Client: The target is a TetR family regulatory protein from Bacillales, possibly just one domain of it.

Target sequence: MLQEERKKELKKQIFFTSIKLFKEYGYDNVTVEKIASSCGIAKGTFFNYFPKKEHVLLYLGSSQNEYLQEVTQKYKDVKMKQRILFIFKELLFIYLENSDLLKLTLSETIRSALKDESRNIDLFKETMTTLIEEAKINKTINTRFDSKYNCLCSCRNLF

Starting binder: DDDDEEIREIMRELFRAFKRIAYEAIDEVDDRGRSPRGLLAVVFFLGFFDFLEDFFEDFSEFVRQ

Co-folded model of the target and the binder:
């Protein structure tokens, strides 16, 4: 494993361990010391990757944007309205199940954006804008070539 | 049609849930606030809410058609 890839893997391990502990014990009840011991690393090693505990929340926000991009690219084999229904159902389920942690993530994201230290809000806006622009373009194409498009598309229920 | 109404309902639930999370996040910023920019954070939130409202309106129009 290249040294840079090894660093990325350790950062992910620290991140996932932190999120697991935050969900299990509550964010305010989890110390960096607890996270480091759970990862089998020194406290100083944690700070090499996350200068503060709060920076884990910024990394969570980046991960959520990556997931949002993945979800919005799903279901391309069904009609756009059905695709959007599936995407939004998936997003709604995840956001409602994680609302306490998402509150903290959004709060920290805004504090960091005011310092020009995070683009998480901008990336969220870009992803949602891309989805609605795809829907507008797809509707135009479907209006012009509806019979041909329907022949090429197989609809499957993925509920 | 039934699919259109289901989509609109999910949209309303999603934006309602996200707005609630955002309002609670504003309170969290104020409660933790040694930030000299608490008011600026609120103004930033209002701009973000405007984006969400515009997105919801555009998307609701798409679904109606």

Consultant: Every structure here is a prediction, and every statement about binding is inferred from those structures rather than measured.

Client: The first trial changes the binder by Arg20Met + Phe45Asn. How does it do?

Consultant: It ranks about level with the start, which remains the incumbent. The start has no reliable pose, so there are no old contacts to compare. In the variant, Met20 in helix 1 finds no consistent partner, and Asn45 in helix 2 only grazes the target's Ile110.

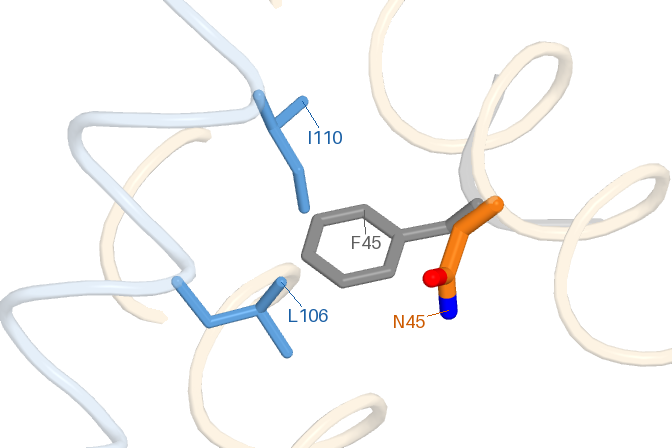
Phe45Asn with target Leu106 and Ile110, showing the old side chain in gray, the new one in orange and target residues in blue. Each close-up shows one of several predicted models, with close polar atoms joined by dashes; the discussion ignores those that don't recur across predictions.

Client: What about Ile21Lys + Phe48Met?

Consultant: That pair is predicted to bind worse. It puts a charge in place of a hydrophobic side chain on helix 1 and removes a ring from helix 2. Neither version docks convincingly, so contacts cannot say which matters.

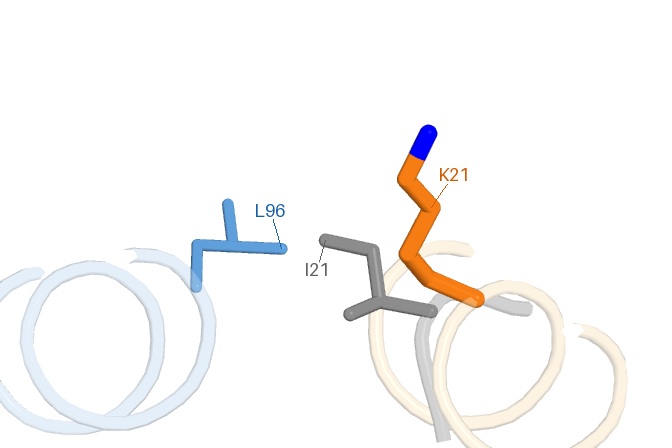
Ile21Lys with target Leu96, the old binder overlaid on the new pose.

Client: And Glu24Asp?

Consultant: The calculation has no real preference. This helix 1 side chain gets shorter but keeps its negative charge, and the binder's placement stays uncertain.

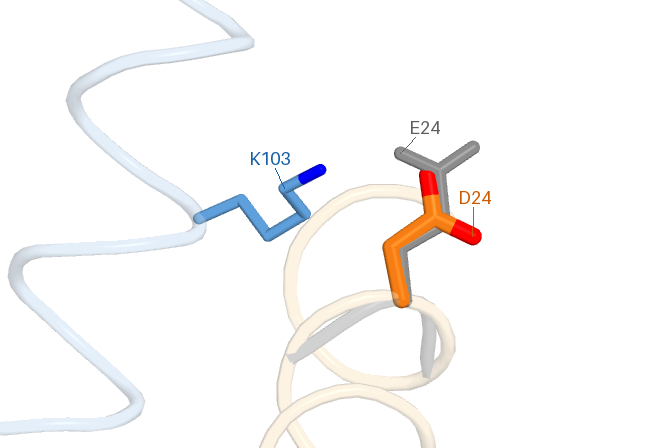
Glu24Asp with target Lys103.

Client: How does Ala41Ile + Phe48Leu fare?

Consultant: Expected affinity is essentially unchanged. Helix 2 gains bulk at one position and loses it at another, staying hydrophobic at both, and no dependable pose emerges.

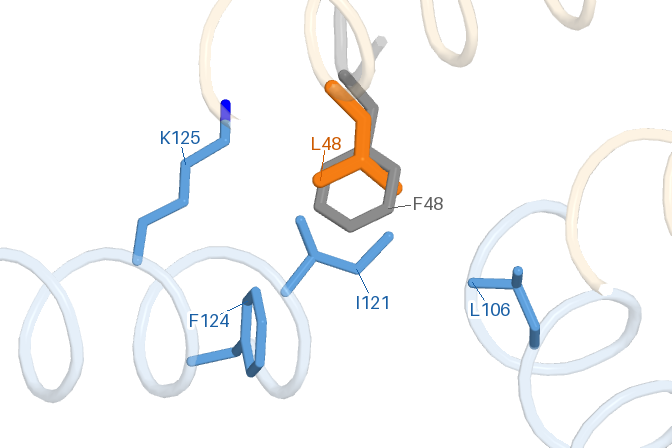
Phe48Leu with target Leu106, Ile121, Phe124 and Lys125.

Client: What does Phe44Ile + Phe55Asn do?

Consultant: It ranks lower. Helix 2 gives up two aromatic rings, one for a polar amide. Less hydrophobic surface is a possible cause, but there is no trustworthy pose to check that against.

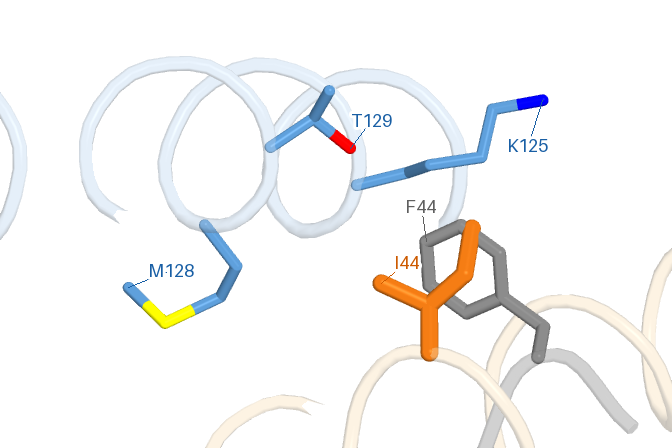
Phe44Ile with target Lys125, Met128 and Thr129, the old binder overlaid on the new pose.

Client: Suppose we take Phe44Met + Phe45Tyr.

Consultant: The variant is predicted to bind about as well as the incumbent. These helix 2 neighbors become a flexible hydrophobic chain and a ring with a hydroxyl, and the docking remains unresolved.

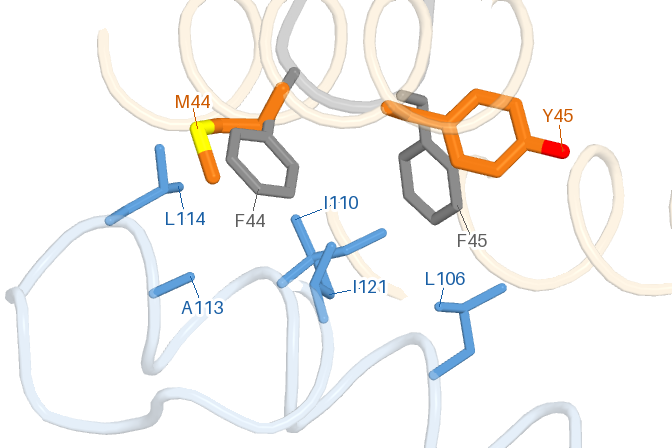
Phe44Met + Phe45Tyr with target Leu106, Ile110, Ala113, Leu114 and Ile121.

Client: What happens with Asp4Asn + Phe62Tyr?

Consultant: The ranking hardly moves. Removing a charge early in helix 1 and adding a hydroxyl late in helix 2 are both conservative changes, and the binder still has no settled position.

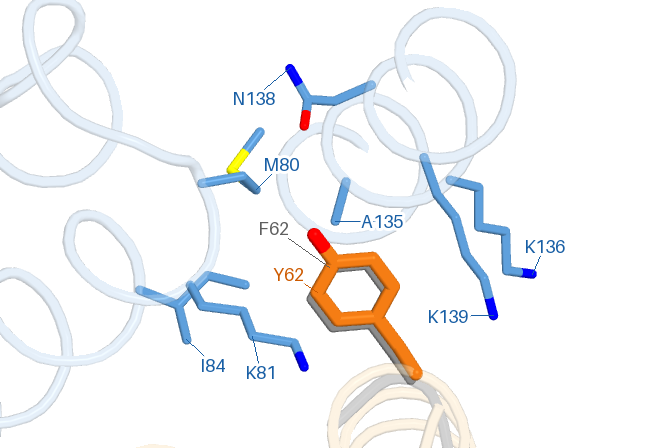
Phe62Tyr with target Met80, Lys81, Ile84 and Ala135.

Client: And Glu6Arg + Phe62Ile?

Consultant: This is disfavored by the calculation, so the start is still the incumbent. Helix 1 has a charge reversed and helix 2 loses a ring. With both poses uncertain, I cannot trace the result to either change.

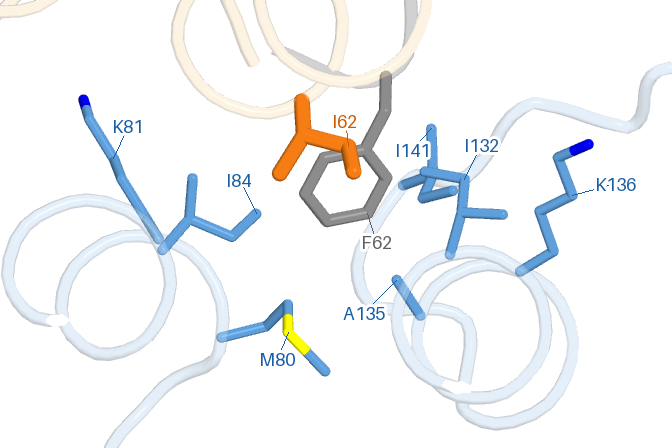
Phe62Ile with target Met80, Lys81, Ile84, Ile132 and Ala135.

Client: What about Leu14Phe?

Consultant: It is expected to enhance affinity, and becomes the incumbent. With leucine at this helix 1 position there was no reliable pose. Now there is one, with Phe14 resting against the target's Phe88, Leu91 and Tyr95. A broad, flat ring probably fills this aromatic, hydrophobic patch better than leucine does, giving the helix an anchor.

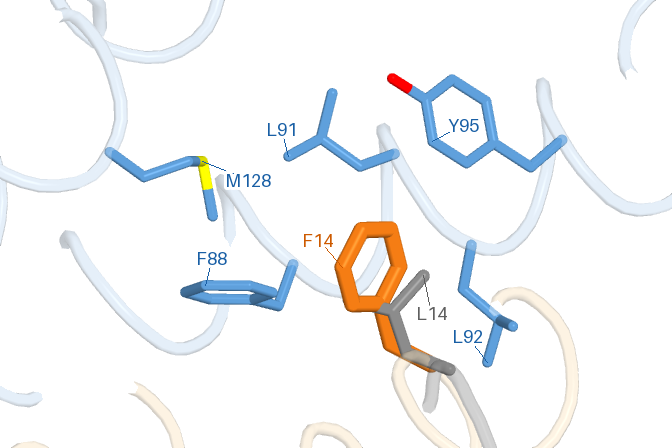
Leu14Phe with target Phe88, Leu91, Leu92 and Tyr95.

Client: With Phe14 in place, how does Phe51Asp + Gln65Ser do?

Consultant: It is expected to be a much stronger binder, and both changes are carried forward. In helix 2, Phe51 lay against the target's Lys125 and Met128. Asp51 leaves Met128 but adds a salt bridge to Lys125. At the binder's tail, Ser65 keeps the packing and hydrogen bond that Gln65 had with target Lys139.

Elsewhere, binder Met11 reaches Ile84 and Glu13 reaches Leu92, Phe55 shifts from Phe88 to Lys125, and Arg37 moves away from the like-charged Lys115. Pairing an acid with Lys125 is a plausible source of the gain, though neither change is tested alone.

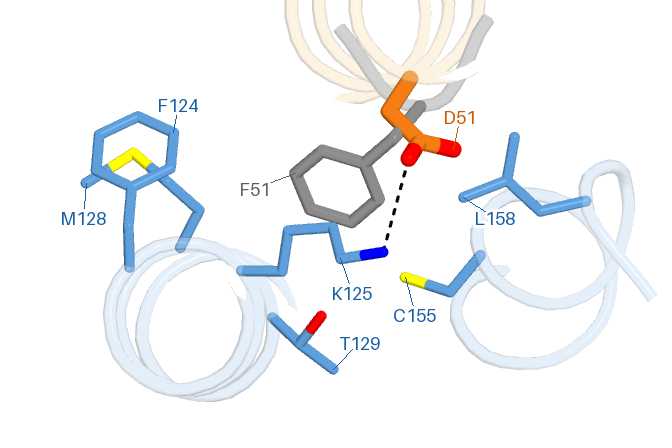
Phe51Asp with target Phe124, Lys125, Met128 and Thr129.

Client: What does Phe55Lys do to that design?

Consultant: It ranks far lower, and is dropped. Phe55, in helix 2, spans the target's Lys125, Met128 and Thr129, whereas lysine touches only Thr129. Binder residues Asp51, Leu52 and Asp58 also lose packing, and new contacts from Ile10, Phe59 and Phe62 do not appear to compensate. The site seems to need a broad nonpolar side chain, and a positive charge near Lys125 may add to the cost.

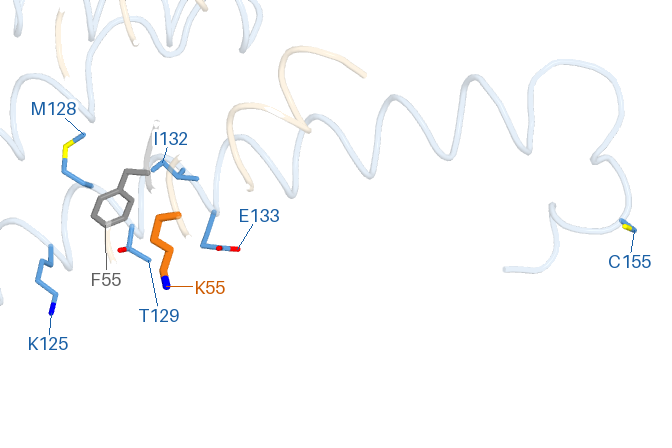
Phe55Lys with target Lys125, Met128, Thr129 and Ile132.

Client: How about Phe14Tyr + Phe15Lys?

Consultant: The calculation strongly disfavors it. Tyr14 keeps its predecessor's contacts with target Phe88, Leu91, Leu92 and Tyr95, and adds a hydrogen bond to Tyr95. Next door, Phe15 lay on Phe88, but Lys15 has no stable contact. Binder Ile21 and Phe59 gain packing, while Met11 loses Ile84, and Phe18 and Leu52 both lose Phe124. I suspect the missing ring at position 15, although burying a hydroxyl at 14 could also be costly.

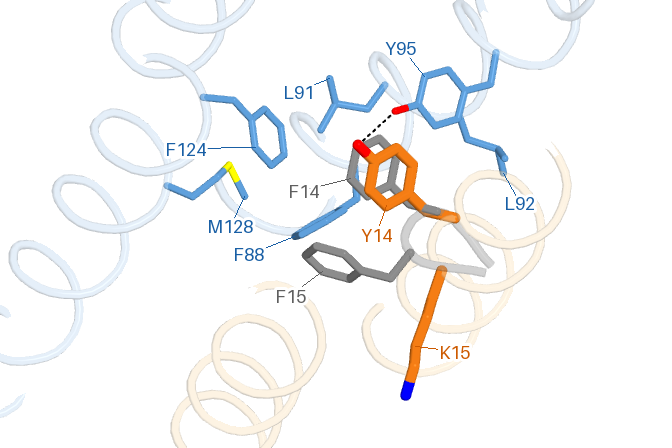
Phe14Tyr + Phe15Lys with target Phe88, Leu91, Leu92, Tyr95 and Phe124.

Client: And Glu13Ala + Glu53Asp?

Consultant: This one is predicted to bind better, and takes over as the incumbent. Ala13 in helix 1 touches the target's Leu92, as Glu13 did. Position 53 in helix 2 has no lasting contact with either acid, and binder Arg37 again sits near Lys115. The contacts offer little explanation. Alanine may suit a leucine neighbor better than a charged group does, and it favors helices, but the pair has to share the credit.

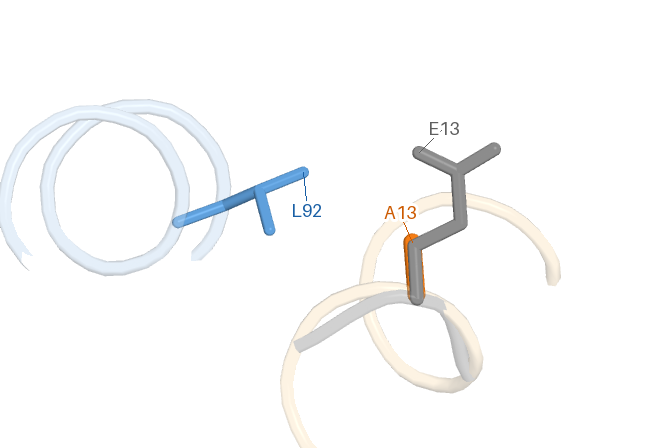
Glu13Ala with target Leu92.

Client: What is the outcome of Val63Gln?

Consultant: It is expected to reduce affinity sharply. Val63, near the end of helix 2, makes a backbone hydrogen bond with the target's Lys81. With glutamine, the whole pose becomes unreliable. Glutamine has the same backbone atoms, so that bond alone does not explain a loss this large.

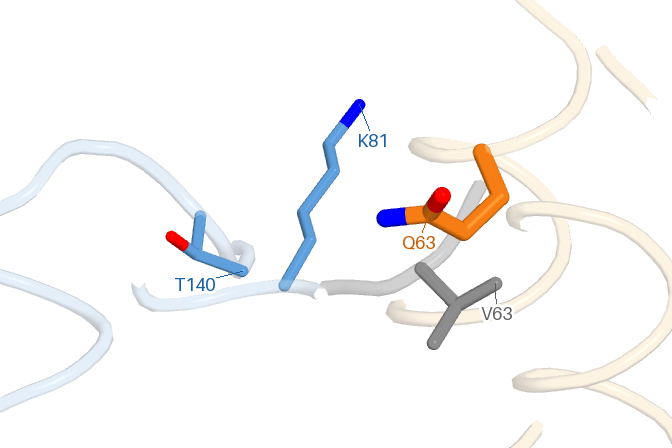
Val63Gln with target Lys81 and Thr140.

Client: What about Phe15Tyr?

Consultant: The variant is expected to be a much weaker binder. Tyr15 fails to hold the contact Phe15 makes with target Phe88, and along helix 1, Met11 loses Ile84 and Phe18 loses Leu106. Just an added hydroxyl does this. Since lysine also lost the Phe88 contact, I infer that this position tolerates polar groups poorly.

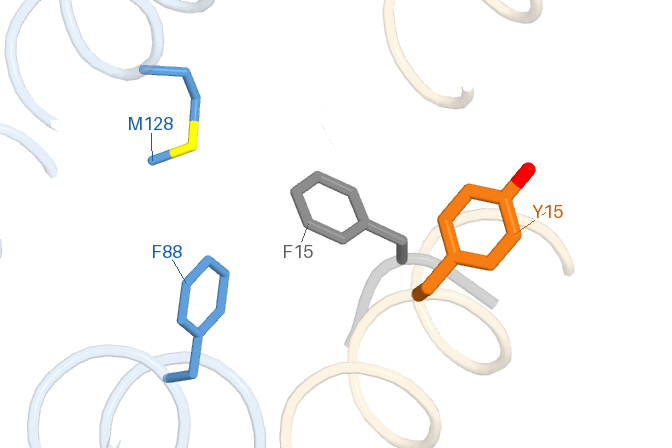
Phe15Tyr with target Phe88 and Met128.

Client: How does Ala25Leu + Phe59Ile compare?

Consultant: It ranks far below the incumbent. Ala25 in helix 1 nestles against the target's Lys103, Leu106 and Ser107, with a backbone hydrogen bond to Ser107. Phe59 in helix 2 sits among Ile84, Phe88, Leu131 and Ile132. The variant has no credible pose. Leucine may crowd the first site, or isoleucine may underfill the second, and this trial cannot separate the two.

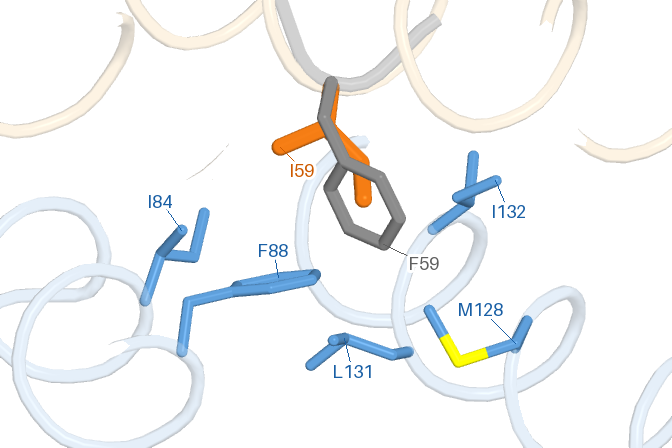
Phe59Ile with target Ile84, Phe88, Met128, Leu131 and Ile132.

Client: And Arg37Asp?

Consultant: Predicted binding is about the same, so the incumbent stays. Arg37 in helix 2 leans on the target's Leu114 but lies near the positive Lys115. Aspartate removes that like-charge pairing, yet only brushes Leu114. Binder Glu28 gains a salt bridge to Lys103, while Phe18, Phe44 and Phe45 each lose some packing. Better electrostatics and poorer packing may roughly cancel.

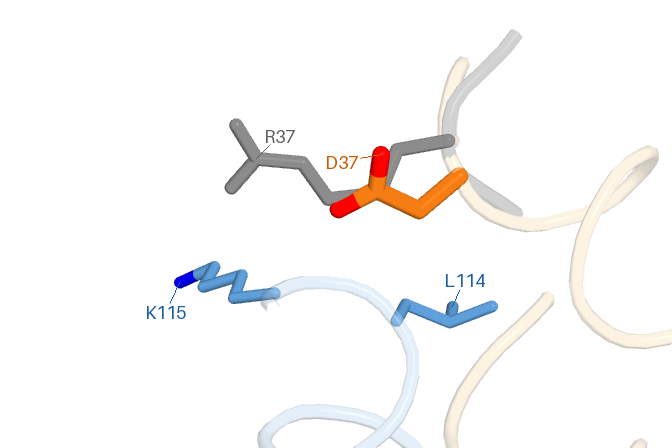
Arg37Asp with target Leu114 and Lys115.

Client: Which design is best overall?

Consultant: The one carrying Glu13Ala + Leu14Phe + Phe51Asp + Glu53Asp + Gln65Ser. It ranks far higher than the start, and its interface is predicted with confidence.

Final binder: DDDDEEIREIMRAFFRAFKRIAYEAIDEVDDRGRSPRGLLAVVFFLGFFDDLDDFFEDFSEFVRS

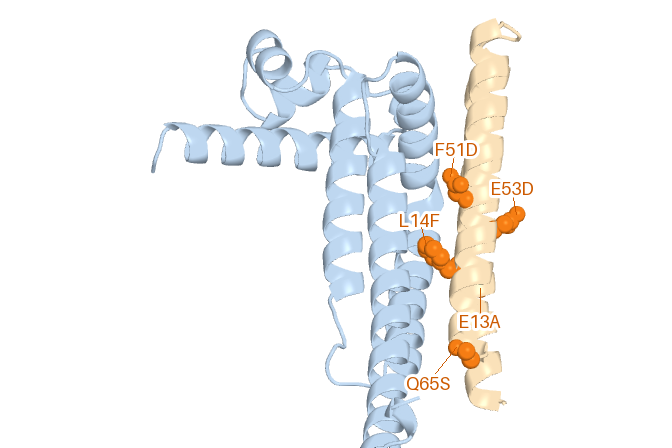
The final complex, with the target pale blue, the binder pale orange and side chains that differ from the start as orange spheres.

Client: So what does this target want from a binder?

Consultant: The predictions favor two helices covering a long hydrophobic surface, with phenylalanines at the center. On the binder's helix 1, Phe14 meets the target's Phe88, Leu91, Leu92 and Tyr95, and Phe15 also meets Phe88. On helix 2, Phe55 covers Lys125, Met128 and Thr129. Single changes support all three positions. Binder Phe18, Phe48, Phe59 and Phe62 extend the modelled packing, with small alanines at 13 and 25, though none of these is tested alone.

Around that core, the models place acids against the target's lysines: binder Asp51 with Lys125, Asp4 with Lys81 and Glu6 with Lys89. Ser65 adds a hydrogen bond to Lys139.

The predictions argue against polar or charged side chains at binder position 15, lysine at 55, glutamine in place of Val63, and enlarging Ala25 while shrinking Phe59. They also suggest that a new hydrogen bond or salt bridge offers little when hydrophobic packing is lost along the way.